# Replacing residues in a minibinder for a bacterial DUF2513 protein

The target was a bacterial DUF2513 domain-containing protein.

Target sequence: MTTQQTNIERFNELTAKIFAALYASFPVRLALEGTDYGMDDTQTNDKGRTRFNNPEEAKFFLATVNWLLNAGYIDFTHLAGGFPGKAVLTAKGLEVLKAMPATLSPQESLGDLLVSGVKTGAKEALQKGVTYALSAGAAFAWQRITT

Starting binder sequence: SLPKVEYTLDKVKEFIQSKKDNGEPLTIEEAFDELDKVMDELGEKFSPEEQKFMLYSVLWIYDQIMQ

Modelled complex:
Amino acid sequence: MTTQQTNIERFNELTAKIFAALYASFPVRLALEGTDYGMDDTQTNDKGRTRFNNPEEAKFFLATVNWLLNAGYIDFTHLAGGFPGKAVLTAKGLEVLKAMPATLSPQESLGDLLVSGVKTGAKEALQKGVTYALSAGAAFAWQRITT
Amino acid sequence: SLPKVEYTLDKVKEFIQSKKDNGEPLTIEEAFDELDKVMDELGEKFSPEEQKFMLYSVLWIYDQIMQ
Repeated sequence: MTTQQTNIERFNELTAKIFAALYASFPVRLALEGTDYGMDDTQTNDKGRTRFNNPEEAKFFLATVNWLLNAGYIDFTHLAGGFPGKAVLTAKGLEVLKAMPATLSPQESLGDLLVSGVKTGAKEALQKGVTYALSAGAAFAWQRITT
Repeated sequence: SLPKVEYTLDKVKEFIQSKKDNGEPLTIEEAFDELDKVMDELGEKFSPEEQKFMLYSVLWIYDQIMQ
């Protein structure tokens, strides 16, 4: 039986791709574009007007990016009132992705695991990697509050 | 290219903000219609790439203001 992907699974996949791209390019900022992350793109009609092919997928992509921004994993610089801006990992995001968790990536950083997993389509590794990263990031924020 | 895009986004943002401030409902489709209206009023050509940027920007702005 084929089941549809849950919102958490979709979020984890998008997040893995975003983290992989920003980790690989750190500290060079990147524009995040939905088509690079498996979302439908736009099409232009005969009158030269462009629209989303699937606006619900565009909304989900932006909700994911907005959550990562508000949770403190990524930052935008030079957001001139628009999106995509140029994104980069925050200190929290970088530190989480530099970790080498023994149970997942004992010989490489979590960021490297995500980069490899995106390239090979290793969806289970991406789900587990993002889950670990966000748990570690939550612990990071807790430690800053208590220290 | 950037000045016309920035002007257009500022105008759509003002429109969305006005709807919020006045307690008036606004759909995302109506916000996209306003984007088209501003582009038409400028009389300038916008590439598909510029329009894609503005569509994502309007969607993001709408989410920030209307939520």

Every structure and change in binding described here was predicted by computation, and none was measured.

## Trial 1: D36->E

The replacement D36->E, in the binder's second helix, was predicted to improve binding over the starting design. The aspartate had formed salt bridges with target R49 and R51. The longer glutamate kept the bridge to R51 and lay against R49, while binder Y56 gained a hydrogen bond to the backbone of target G34. The extra reach may have let the binder settle better. This design became the reference, the best so far and the base for further replacements.

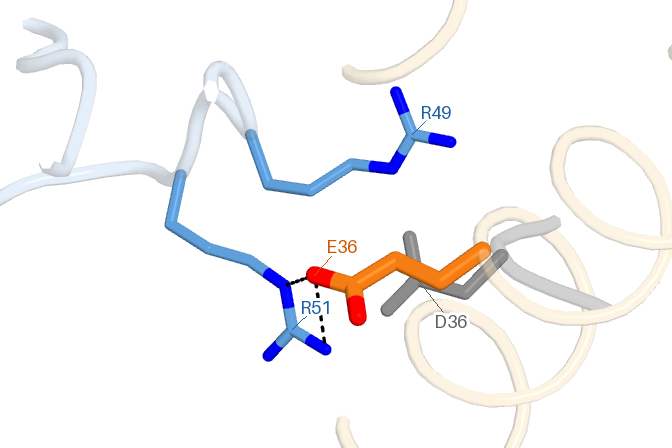
D36->E beside target R49 and R51, with the old side chain in gray, the new one in orange and target residues in blue. The close-ups each come from a single predicted structure, whose polar contacts are dashed; the text goes by what most predictions agree on, which may be fewer bonds.

## Trial 2: K52->Y

In the third helix, K52->Y left predicted binding about the same. The lysine had paired with target E33 and touched T42, whereas the tyrosine met target T35, M39, D40 and F52 and hydrogen-bonded to the T35 backbone. The binder shifted, apparently trading one set of contacts for an equally useful one. The reference was retained.

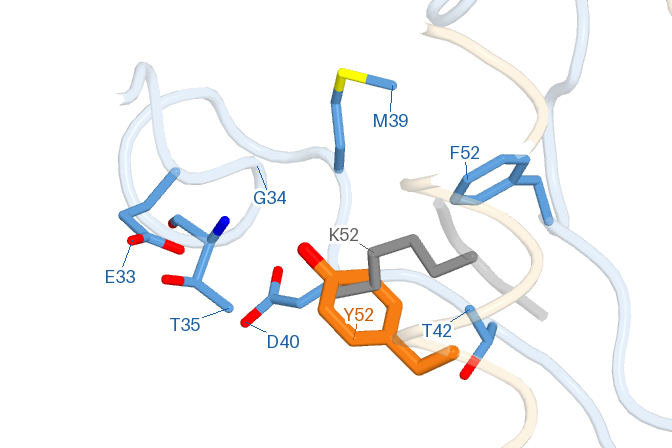
K52->Y with target E33, T35, M39, D40, T42 and F52.

## Trial 3: E36->Y + E49->D + K52->D

Together, E36->Y + E49->D + K52->D were predicted to impair binding severely. Binder Y36 could not keep the salt bridge to target R51, and binder D52 put a negative charge near target E33, where lysine had offered a positive one. Binder D49 only grazed that glutamate. Poorer charge matching was a likely cause, though no single replacement could be blamed.

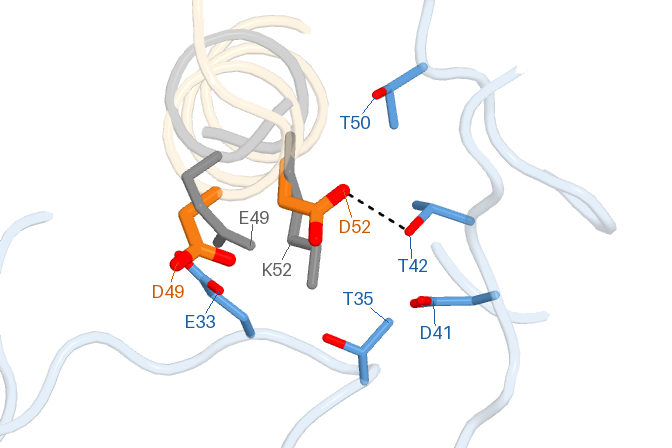
K52->D and E49->D near target E33, T35, D41, T42 and T50.

## Trial 4: L59->F

L59->F was predicted to impair binding. This third-helix leucine had nestled among target F52, A58, K59 and L62, a largely nonpolar patch. Phenylalanine kept those neighbors and added target P55, while binder W60 lost touch with target P84. The contacts gave no clear explanation, though a flat ring may have fitted less well than leucine.

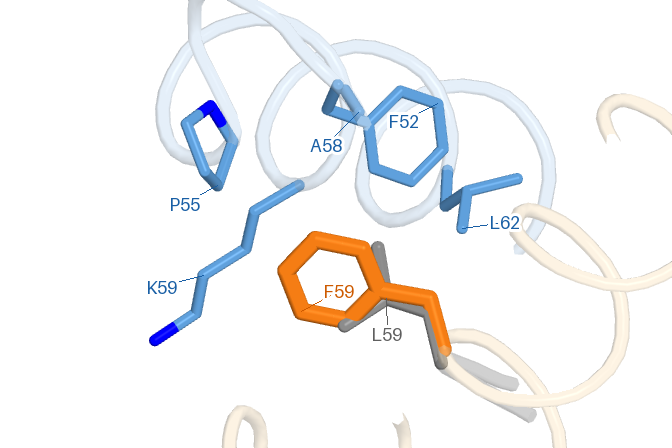
L59->F among target F52, P55, A58, K59 and L62.

## Trial 5: M39->A + L55->V

The pair M39->A + L55->V was predicted to impair binding greatly. Both replacements shortened binder side chains: position 39 no longer reached target R49, and position 55 kept target T50 and F52 but lost R51. Binder Q51 also lost its hydrogen bond to the target T50 backbone. Packing along this target strand had probably loosened.

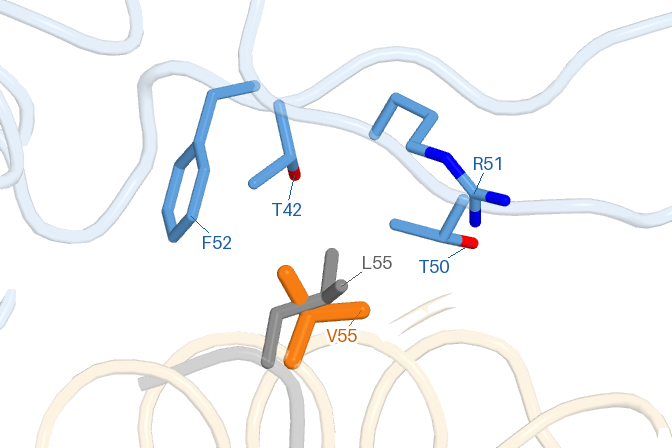
L55->V beside target T42, T50, R51 and F52.

## Trial 6: E6->S + F32->L + D40->L

Predicted binding hardly moved with E6->S + F32->L + D40->L, and the reference stood. Binder position 6 let go of target A80, position 32 kept target F52 but lost R51, and position 40 gave up its salt bridge to target R49. Either these contacts mattered little, or new ones, such as binder L9 against target F83, made up for them.

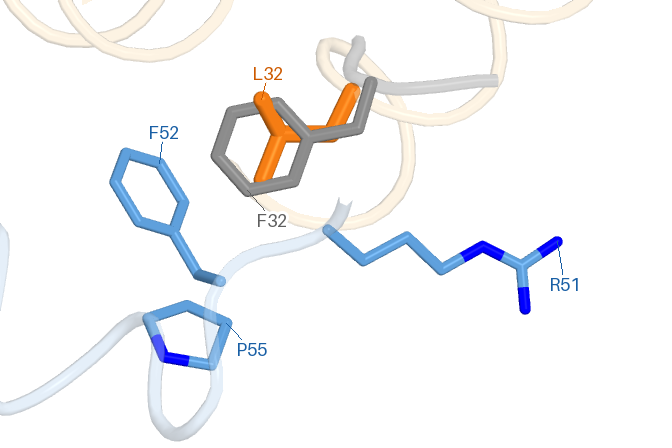
F32->L with target R51, F52 and P55.

## Trial 7: D33->S + D40->S + L55->N

D33->S + D40->S + L55->N was predicted to impair binding drastically. The binder could not be placed reliably on the target, so its new contacts were unknown. In the reference, binder D33 and D40 had paired with target R51 and R49, and binder L55 had rested on target T50, R51 and F52. Removing those charges while making a nonpolar contact polar plausibly cost the binder its hold on this strand.

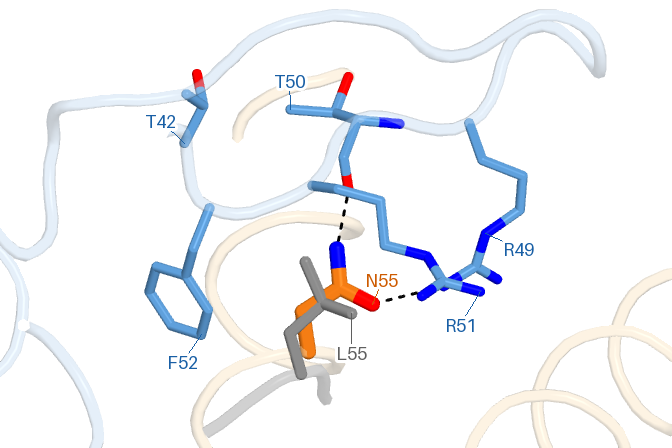
L55->N with target T42, R49, T50, R51 and F52.

## Trial 8: S57->A + D63->I

The third-helix replacements S57->A + D63->I were predicted to improve binding greatly. Binder S57 had touched target G82 and hydrogen-bonded to the F83 backbone, while alanine only brushed that region. Binder W60 gained a hydrogen bond to the target G82 backbone. At binder position 63, an aspartate with no lasting partner became an isoleucine against target L62.

More nonpolar contact and a better-seated tryptophan could each have helped, but the replacements were not tested separately. Both entered the reference.

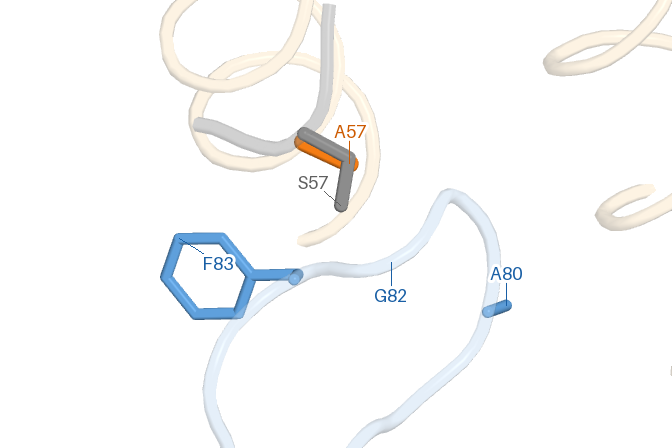
S57->A beside target A80, G82 and F83.

## Trial 9: I28->S + E29->Q + Y56->W

With I28->S + E29->Q + Y56->W, binding was predicted to improve. Binder positions 28 and 29 had little contact with the target before or after. At position 56, tryptophan kept the tyrosine's contacts with target F52, L62 and F83, added target M39, A58 and F61, and hydrogen-bonded to that methionine's backbone.

The larger ring may have filled this hydrophobic pocket well enough to outweigh lost salt bridges to target R51 and D41, although its contribution was not isolated. All three replacements were carried forward.

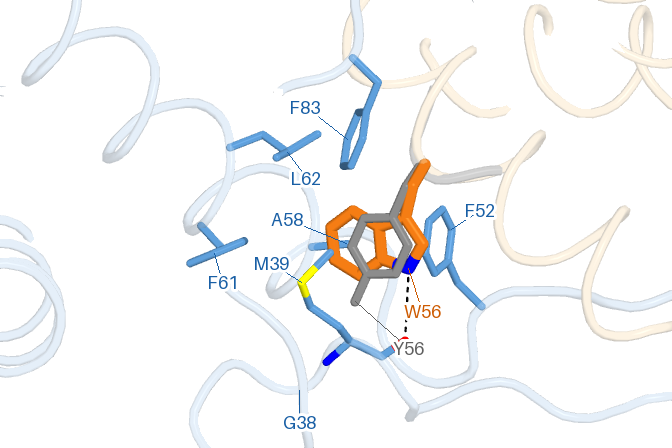
Y56->W among target M39, F52, A58, F61, L62 and F83.

## Trial 10: F53->Y + Q64->K

F53->Y + Q64->K made little difference to predicted binding and was not kept. The binder's ring stayed against target L79, A80 and F83, adding a hydrogen bond to the A80 backbone. Lysine hydrogen-bonded to target N66 as glutamine had. The added bond may merely have replaced one to water.

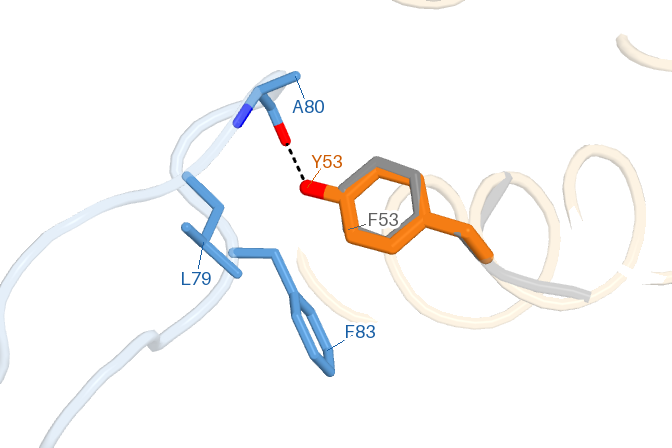
F53->Y with target L79, A80 and F83.

## Trial 11: W60->A + I63->L

W60->A + I63->L was predicted to impair binding sharply. Binder W60 had spanned target L62, V65, N66, L69, F76, F83 and P84 and hydrogen-bonded to the G82 backbone, whereas alanine reached only F83. Binder position 63 still touched target L62, so the emptied tryptophan pocket was the likelier cause, though it was not tested alone.

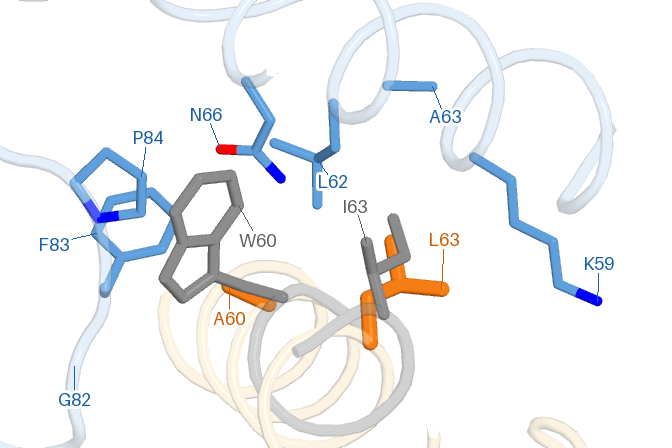
W60->A and I63->L with target K59, L62, N66, G82, F83 and P84.

## Trial 12: M39->A + P48->F + Q64->K

The combination M39->A + P48->F + Q64->K was predicted to impair binding. Binder A39 kept little of the methionine's contact with target R49. Binder position 48 skimmed the target before and after, and position 64 kept its bond to target N66. M39->A had also appeared in trial 5, which cast suspicion on it, but losing the proline could have mattered too.

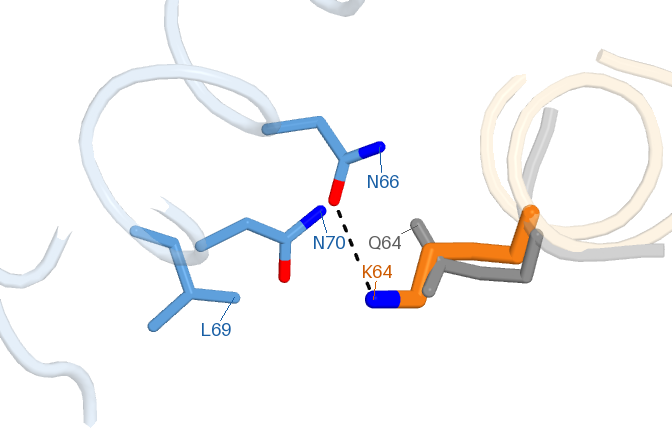
Q64->K near target N66, L69 and N70.

## Trial 13: L59->W

On its own, L59->W was predicted to impair binding severely. Tryptophan met the same target residues as leucine, F52, A58, K59 and L62, while binder W56 lost its hydrogen bond to the target M39 backbone. Together with trial 4, this suggested a site with too little room for an aromatic ring.

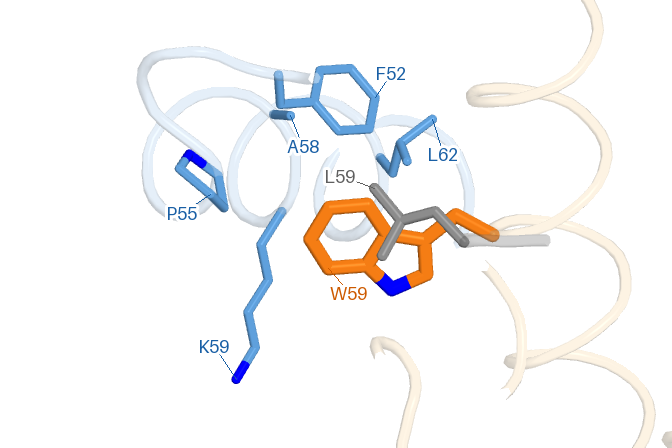
L59->W among target F52, P55, A58, K59 and L62.

## Trial 14: L55->I

After L55->I, predicted binding was essentially unchanged, and the reference kept its leucine. Isoleucine lost target T50 but held R51 and F52. The valine in trial 5 had lost target R51, so nonpolar bulk may have mattered more here than the pattern of branching.

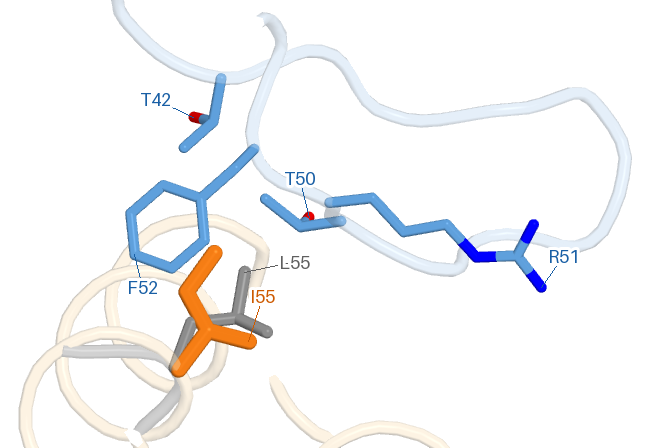
L55->I beside target T42, T50, R51 and F52.

## Trial 15: K52->R + L59->Q + W60->F

K52->R + L59->Q + W60->F was predicted to impair binding greatly. Binder position 52 swapped a salt bridge with target D40 for bridges with target E33 and D41. Binder Q59 brought a polar amide into a nonpolar patch and lost target A58. The smaller F60 of the binder no longer reached target V65, L69, F76 or F83, and lost the bond to G82. Weaker hydrophobic packing was the probable cause.

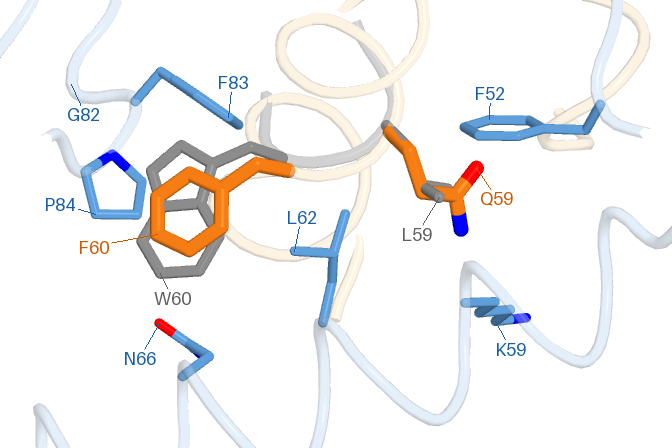
W60->F and L59->Q with target F52, K59, L62, N66, G82, F83 and P84.

## Trial 16: A57->V + I61->L

No clear change in binding was predicted for A57->V + I61->L, so the reference stayed. Valine sat more fully against target F83 than alanine had, while binder F53 lost that contact. Leucine, like isoleucine, lay against target G81. Gains and losses seemed to cancel.

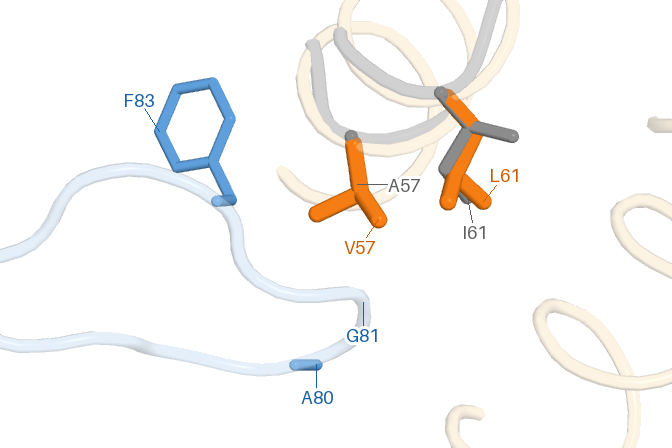
A57->V and I61->L beside target A80, G81 and F83.

## Trial 17: L9->I + F32->W + A57->V

L9->I + F32->W + A57->V left predicted binding about level and was not adopted. Binder I9 drew back from target A80, binder W32 added target P55 alongside F52, and binder V57 met target F83. Binder W56 lost its bond to the target M39 backbone, suggesting that this loss alone did not explain trial 13.

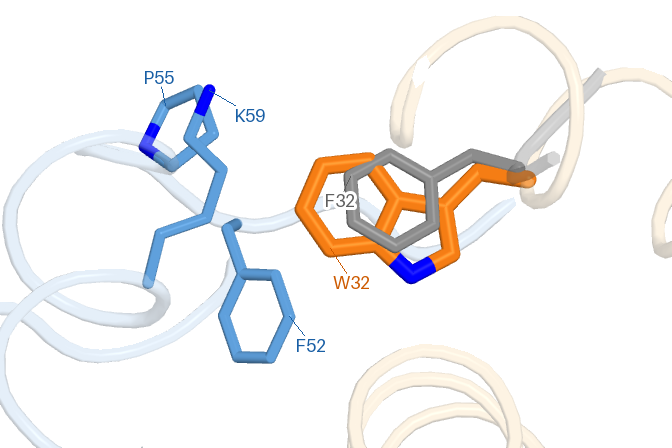
F32->W with target F52, P55 and K59.

## The final design

The best design came from trial 9 and carried I28->S + E29->Q + D36->E + Y56->W + S57->A + D63->I. Together, these were predicted to improve binding greatly over the start, with a confidently modelled interface.

Final binder sequence: SLPKVEYTLDKVKEFIQSKKDNGEPLTSQEAFDELEKVMDELGEKFSPEEQKFMLWAVLWIYIQIMQ

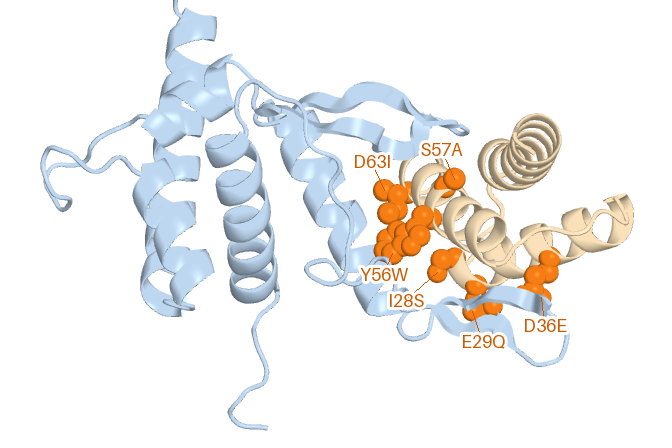
The final complex, with the target in pale blue, the binder in pale orange and side chains that differ from the start as orange spheres.

## What this target wants from a binder

The predictions favored a hydrophobic face on the binder's third helix, set against target F52, L62 and F83 and their neighbors. The best version had tryptophans at 56 and 60, each combining broad packing with a hydrogen bond to the target backbone. Around them were leucine at 59, leucine or isoleucine at 55, a small nonpolar residue at 57 and isoleucine at 63.

At the edges, the favored design faced target R49 and R51 with binder E36 and M39, while binder Q51 hydrogen-bonded to the same strand. Binder positions 32, 53, 61 and 64 tolerated other side chains in at least some combinations.

The predictions argued most directly against aromatic rings at binder position 59. With less certainty, because the replacements came in groups, they also disfavored shrinking W60, M39 or L55, placing polar side chains at 55 or 59, and putting an acid at 52 near the target's acidic residues.